Scientist: One lysine seems to sit at the centre of this site. Which target is it on, and what are we starting from?

Colleague: The target is a colicin E3-like ribonuclease domain-containing protein from Pseudomonas, and the binder is an antibody Fv. Here are the sequences.

Target: MALLGRTPGGVLAGAKGVLPGNQTVAEFEKSLSRMPPGERVAQIKEAANNFSAAYGFTKDGKLSKLNGRDVYKGQDGNLYALDTQHGRFEVVSSKNGKHIGEVDFNLQKTKPSDKSGGHDLRLK

Starting Fv: VH: QVQLQQSGAELVKPGASVKISCKASGYTSTDSWTNWVKQRPGKGLEWIGQILPLVGLANYNGKFKGKATLTADKSSSTAYMQFSSLTSEDSAVYFCARNRRLAIFYFDYWGQGTTLTVSS VL: DIQMTQTTSSLSASLGDRVSISCRASQDISDELNWYQQKPDGTVKLLIHYASDLQSGVPSRFSGSGFGTDYSLTITNLEQEDIATYFCQQDVVSPWTFGAGTKLEIK

Here is the predicted structure of the unmutated complex.
Amino acid sequence: MALLGRTPGGVLAGAKGVLPGNQTVAEFEKSLSRMPPGERVAQIKEAANNFSAAYGFTKDGKLSKLNGRDVYKGQDGNLYALDTQHGRFEVVSSKNGKHIGEVDFNLQKTKPSDKSGGHDLRLK
Amino acid sequence: QVQLQQSGAELVKPGASVKISCKASGYTSTDSWTNWVKQRPGKGLEWIGQILPLVGLANYNGKFKGKATLTADKSSSTAYMQFSSLTSEDSAVYFCARNRRLAIFYFDYWGQGTTLTVSS
Amino acid sequence: DIQMTQTTSSLSASLGDRVSISCRASQDISDELNWYQQKPDGTVKLLIHYASDLQSGVPSRFSGSGFGTDYSLTITNLEQEDIATYFCQQDVVSPWTFGAGTKLEIK
């Protein structure tokens, strides 16, 4: 079922309808800092699955296994590697595996590209 | 060829609401951000927010939350920005602009601008 | 929010000149810096993204450079069509923020 939630004034709620308790992204991230690591990882993975279903991302099992972390393919063709510490995605080019930046669950950019290679993904 | 065509100039009274449109052509707009930018002399350019029509996701600059409302109509490839409770501080030229893709964050094509005048 | 400062509000030059327009960020933006041109009729186009990557269709007399907090747009062999206001903009973190612009005039 698609989420059609809107804030007062006709604004659609970003990831709010996908997160536990209809939290905003900011509220969700704050709640994560108070969780034990196992609970935090589980909550982030559940939210990512709900997000992917709502926004048409597809988990890529092969790339996930290759990189030892959950990797999604987005509607734009980019790769989105789940950050189970902060509840965000590292965005990576599917063409060359190079890091583009980090986005939150509203797809707002939160960090620049990491040119060191530390956030790159292995494609084969 | 990529085009963003905006609705015409608006002259409105304080307290009114207005809705500005931005029609996209030459690309698949549903999976691209449409951004809105305010330009006032002496205040430069200010990013208002963006909308992703595919899922109706809107993100706002905190300065404009509660002032601007972003919507989109996928069938007509048109994005909208609505203002409420207008004041003279809202008089400006407003642009729509696109990001080519979700994770490309520069604005590679811009609409022609819509002048909004709030006359007290 | 990251503040973008263009200290020069207007600049006069002659045809054929080389000019440079400066932009300073309030913190390191890691080359996530774009340049836009606004013509006198109000139309806006992207010139440069990622500090130095020239957008398709932009003449090679435009170039960008810099690192960290300090960036420049350089125009060589200045032409009449280059009369415009030039804005820098960071896209490292939301909200995206712009410099106040530098108006280029031909004397």

Colleague: The lysine is K109. I mark antibody residues HC or LC and number each chain straight through from its first residue; a residue with neither mark is the target's. In the starting model, LC E32 and LC D91 form salt bridges with K109, while HC F105 and LC W96 pack against it. Further out, the heavy chain covers Y55, D76, V91 and L107, and the light chain reaches P112, S113 and K115. Both the complexes and the binding outcomes here are computed, and nothing has been measured.

Scientist: Take LC Y50W in CDR-L2 first. Does predicted binding rise after this mutation?

Colleague: No, it is predicted to fall, so the starting design remains the running best. LC Y50 hydrogen-bonds to K115 and packs against it. The model gives W50 no position it can trust, so the new contacts can't be read. Tryptophan is bulkier and lacks tyrosine's hydroxyl, which may be why it is a poor replacement beside this lysine.

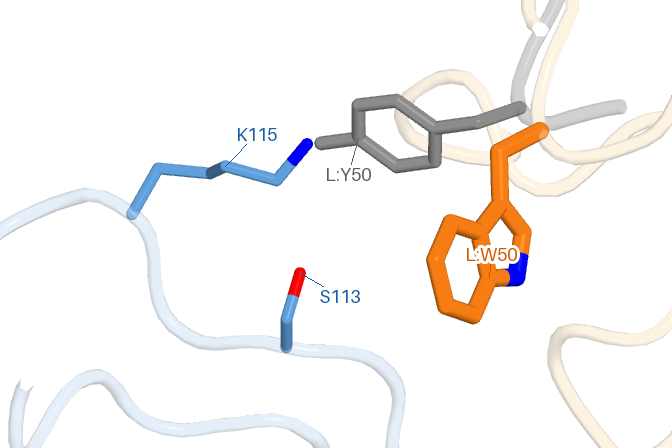
LC Y50W in close-up near target S113 and K115, with the old side chain in gray, the new one in orange and target residues in blue. Dashes in these pictures mark polar contacts in a single prediction; some don't hold up in repeat predictions, and the text doesn't count them.

Scientist: Now HC R101A, in CDR-H3. Does it leave predicted binding unchanged?

Colleague: No, predicted binding goes up, and this variant becomes the running best. HC R101 packs against D76 without a listed salt bridge, despite the opposite charges. HC A101 makes only faint contact with D76 and N78. Elsewhere, HC L54 now packs on Y55 and HC A103 on Y80, while LC V93 loses T110 and LC S94 loses its backbone pairing with K109. Perhaps a long charged side chain is a burden here when its charge goes unpaired, but the mixed contacts don't settle it.

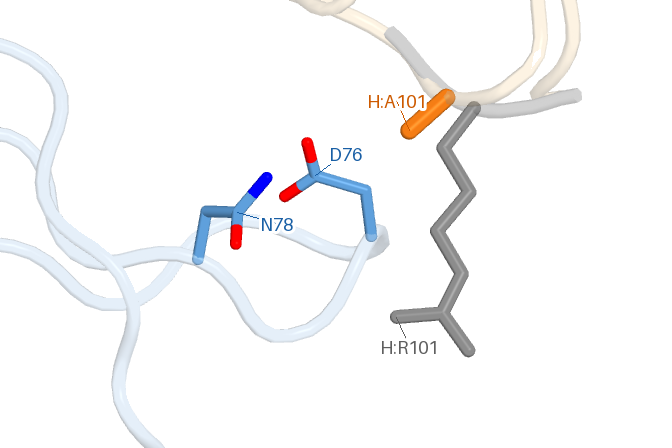
Close-up of HC R101A with target D76 and N78.

Scientist: I'd like to understand HC L54I, in CDR-H2. How does it affect how well the binder is predicted to recognise the target?

Colleague: Predicted recognition suffers, and the running best stays as it is. HC L54 packs on Y55; HC I54 loses that and just grazes Q75. HC F105 also loses its contact with V103. The two side chains are equally greasy and similar in size, so the different branching is the likeliest reason for the lost contact.

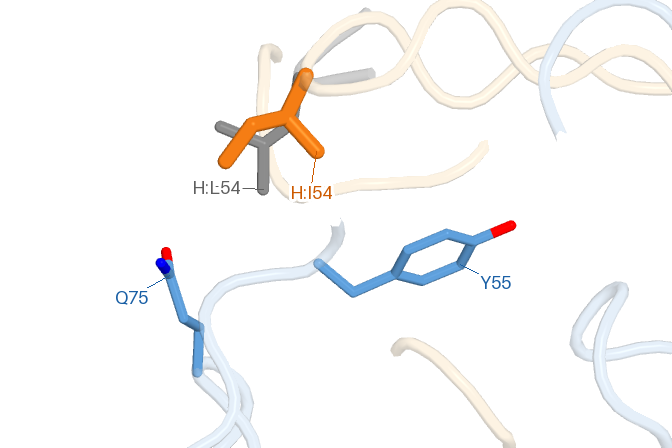
Close-up of HC L54I with target Y55 and Q75.

Scientist: Three positions along the same loop is HC L57F. Is binding predicted to rise with that mutation?

Colleague: No, it is expected to fall, and the running best is kept. HC L57 packs on A15, Y55 and N106. The model cannot place F57 with any confidence, so there are no new contacts to compare. The larger ring may simply be too big for the space that leucine occupies.

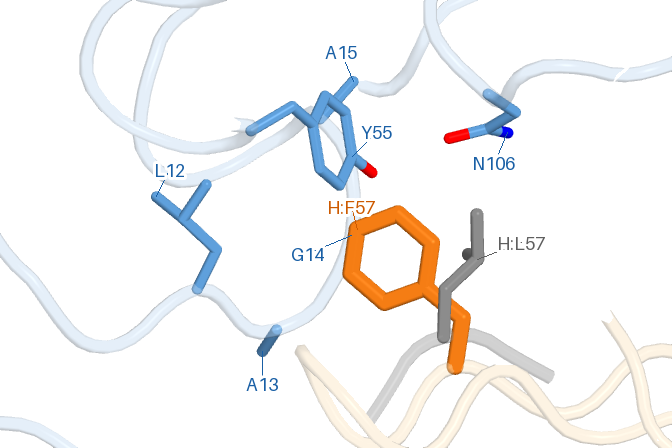
Close-up of HC L57F with target L12, A13, G14, A15, Y55 and N106.

Scientist: On to CDR-L1 and LC E32N. Is predicted binding unchanged by it?

Colleague: No, predicted binding drops a long way, so the mutation isn't carried forward. LC E32 does several jobs: a salt bridge with K109, packing on P112, and hydrogen bonds to S113, including its backbone. N32 has no reliable position in the model. Asparagine is polar but uncharged, so it can't form the salt bridge, and that is a plausible reason for so large a loss.

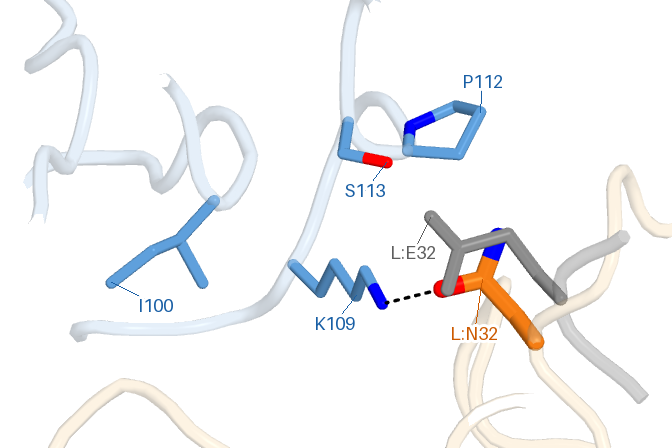
Close-up of LC E32N with target I100, K109, P112 and S113.

Scientist: What does HC F105I, in CDR-H3, do to the predicted recognition of the target?

Colleague: Recognition is predicted to be worse, and the running best doesn't change. HC F105 packs on V103 and K109; HC I105 keeps only K109. The rest of the heavy chain moves too: HC L52 and HC L54 lose Y55, and HC L102 loses F57, though HC L54 gains Q75 and the backbone of HC L102 gains a hydrogen bond to D76. Isoleucine is greasy but smaller and not aromatic, so it probably covers less of the surface.

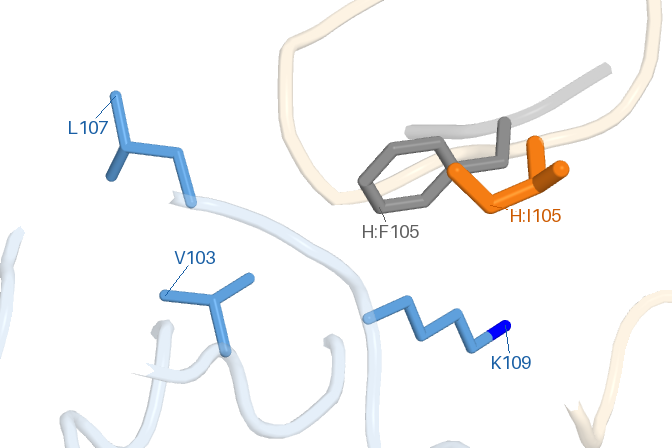
Close-up of HC F105I with target V103, L107 and K109.

Scientist: Staying in CDR-H3, does HC A103P raise predicted binding?

Colleague: No, it is predicted to fall sharply, and the running best stands. HC A103 packs on Y80 and V91, whereas P103 gets no trustworthy placement. Proline stiffens the backbone and has no backbone NH to offer, so the loop may be unable to keep its shape.

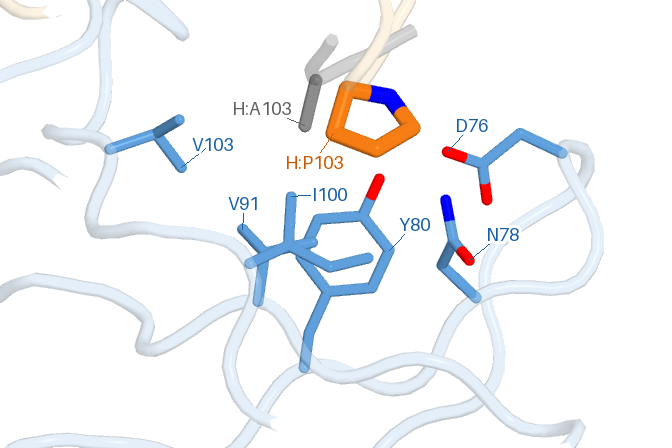
Close-up of HC A103P with target D76, N78, Y80, V91, I100 and V103.

Scientist: Back to HC 57, this time with HC L57A. Does that leave predicted binding as it was?

Colleague: Yes, it is predicted to be about the same, so there is no new running best. The packing on A15, Y55 and N106 shrinks to a light touch on Y55 and N106. Taken with L57F, this suggests the position tolerates a smaller side chain better than a larger one, and that leucine's contacts contribute little to the prediction.

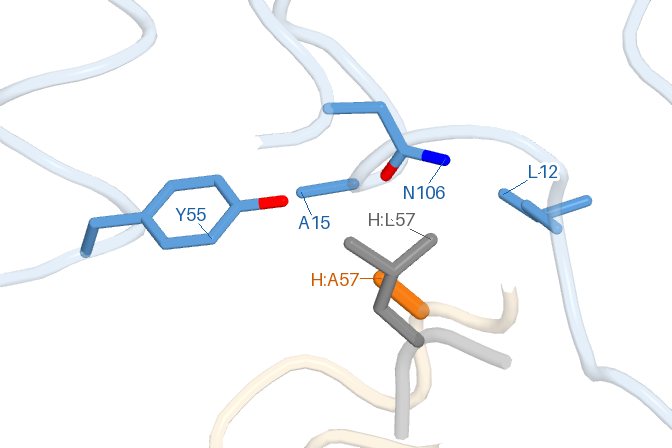
Close-up of HC L57A with target L12, A15, Y55 and N106.

Scientist: Over to CDR-L3. How does LC V92A change the predicted recognition?

Colleague: It is predicted to improve greatly, and this variant is the new running best, now carrying HC R101A and LC V92A. Both V92 and A92 pack on P112, so the direct contact survives the trimming. Around it, the side chain of LC S30 gains a hydrogen bond to the backbone of S113, LC V93 packs on T110 and LC S94 pairs backbone to backbone with K109. In exchange, HC L54 loses Y55, HC N59 loses a hydrogen bond to Q108 and HC A103 loses Y80. The smaller side chain may let the light chain settle better against the target.

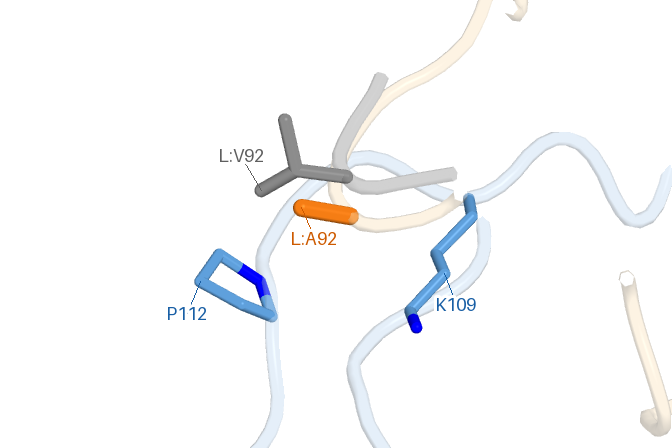
Close-up of LC V92A with target K109 and P112.

Scientist: Next door is LC V93I. Is binding predicted to rise?

Colleague: No, it is predicted to stay flat, and the running best is unchanged. LC V93 packs on T110, while LC I93 packs on P112 instead, and LC Y50 gains a hydrogen bond to S113. Valine and isoleucine are both greasy and differ little in size, which fits the small effect.

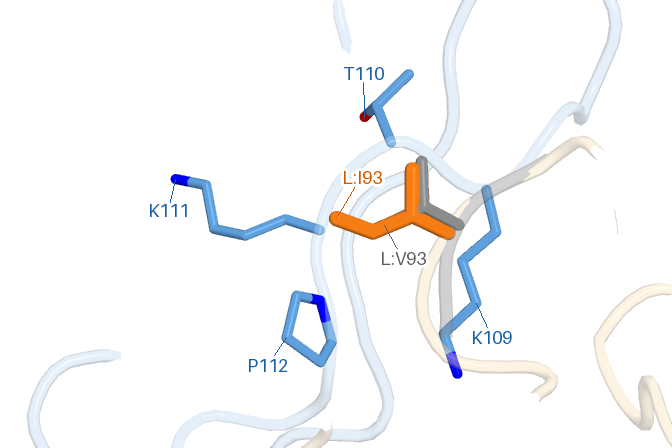
Close-up of LC V93I with target K109, T110, K111 and P112.

Scientist: In CDR-L1, does LC S30F leave predicted binding unchanged?

Colleague: No, predicted binding goes down by a large margin, so the running best stays put. LC S30 packs on P112 and its side chain hydrogen-bonds to the backbone of S113. LC F30 still packs on P112, but phenylalanine cannot make that hydrogen bond. HC A103 gains V91 and HC F105 gains V103, yet neither rescues the prediction. Losing a small polar group in favour of a bulky greasy one is the likely problem.

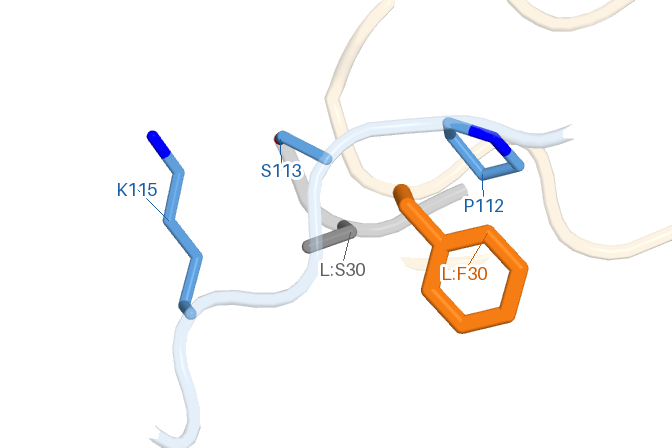
Close-up of LC S30F with target P112, S113 and K115.

Scientist: HC 103 again, now as HC A103M. What happens to predicted recognition?

Colleague: It is predicted to improve, and HC A103M joins the other two mutations in the running best. In the previous running best, HC A103 is listed only with a backbone hydrogen bond to D76. HC M103 instead packs on Y80, V91, V103 and L107. HC V55 gains L4 and LC V93 gains K111, while HC L52 loses Y55 and LC S30 loses its packing on P112. A long, greasy side chain suits a patch made largely of greasy residues, which probably explains the gain.

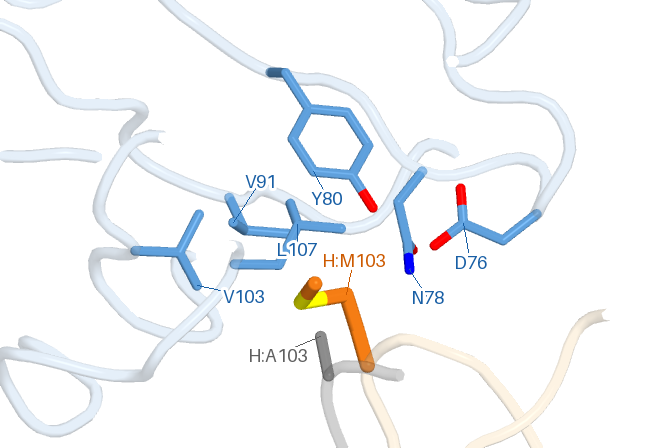
Close-up of HC A103M with target D76, N78, Y80, V91, V103 and L107.

Scientist: K109 is positively charged, so consider HC F105E. Does predicted binding rise?

Colleague: No, it is predicted to fall heavily, and the running best is retained. HC F105 packs on K109, and HC E105 does form a salt bridge with it. But the whole pose shifts: HC M103 loses Y80, HC L57 swaps Y55 for G14, and HC V55 loses L4. LC S30 gains P112 and LC S94 a hydrogen bond to Q108. As with F105I, an aromatic surface is lost, and one new charge pair apparently doesn't make up for it.

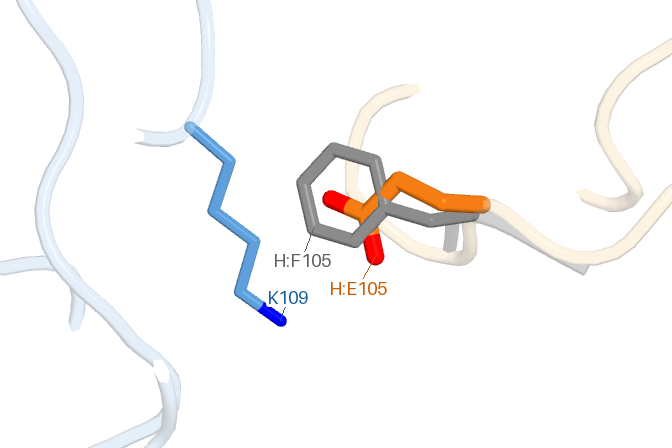
Close-up of HC F105E with target K109.

Scientist: LC V93I has been tried before, but the running best has since gained HC M103. Does the mutation leave predicted binding unchanged now?

Colleague: Yes, it is again predicted to be about the same, and the running best keeps valine. LC V93 packs on T110 and K111; LC I93 keeps both and adds P112, while HC V55 loses L4. The slightly larger side chain finds one more neighbour, but that seems to be worth little.

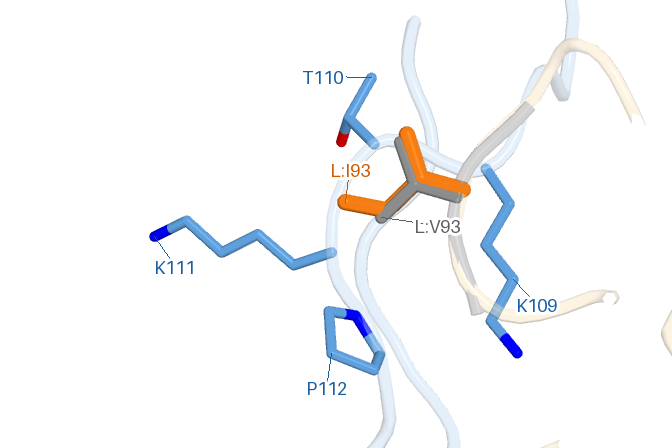
Close-up of LC V93I, in the updated running best, with target K109, T110, K111 and P112.

Scientist: And LC W96F, in CDR-L3? How does it affect the predicted recognition?

Colleague: Recognition is predicted to look essentially the same, so the running best keeps LC W96. Tryptophan packs on K109, and the smaller phenylalanine scarcely reaches it. Other residues also hold K109, which may be why the weaker contact costs so little.

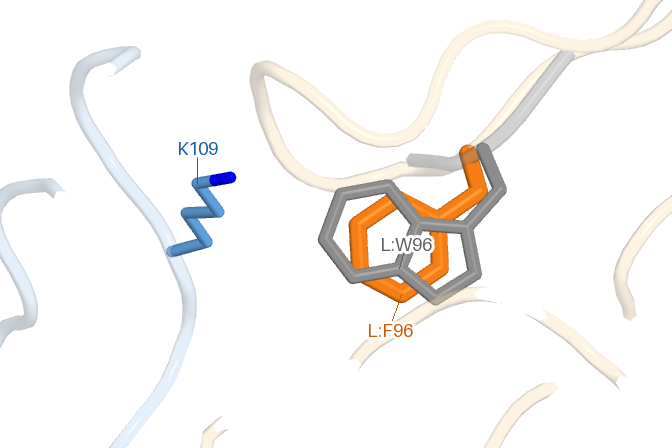
Close-up of LC W96F with target K109.

Scientist: So which design comes out on top?

Colleague: The one with HC R101A, LC V92A and HC A103M, which is predicted to bind far better than the starting Fv.

Final Fv: VH: QVQLQQSGAELVKPGASVKISCKASGYTSTDSWTNWVKQRPGKGLEWIGQILPLVGLANYNGKFKGKATLTADKSSSTAYMQFSSLTSEDSAVYFCARNRALMIFYFDYWGQGTTLTVSS VL: DIQMTQTTSSLSASLGDRVSISCRASQDISDELNWYQQKPDGTVKLLIHYASDLQSGVPSRFSGSGFGTDYSLTITNLEQEDIATYFCQQDAVSPWTFGAGTKLEIK

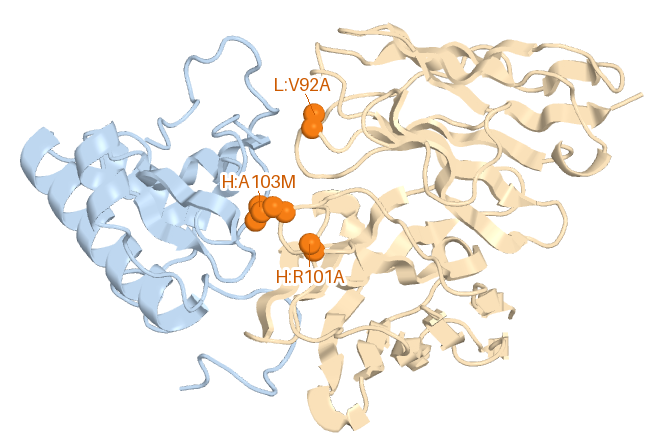
The whole final complex, with the target in pale blue, the binder in pale orange and the side chains that differ from the start as orange spheres.

Scientist: What does this target want from a binder, then?

Colleague: The predictions favor a binder built around K109. At LC 32 they favor an acidic side chain, which also reaches P112 and S113. At HC 105 they favor an aromatic one, since both isoleucine and glutamate lose out; a salt bridge to K109 is no substitute there. LC 96 is more forgiving, with tryptophan and phenylalanine about equal.

At HC 103, facing Y80, V91, V103 and L107, a long, flexible, greasy side chain is favored and proline is best avoided. Near D76, alanine is preferred to arginine at HC 101, though the reason is unclear.

Along P112 and S113, keep LC 92 small and LC 30 small and polar. LC 93 accepts valine or isoleucine. Tyrosine is preferred to tryptophan at LC 50, beside K115.

In CDR-H2, leucine is preferred to isoleucine at HC 54, and HC 57 takes leucine or alanine but not phenylalanine. Several of these lessons rest on a single substitution, and all of them await a real binding measurement.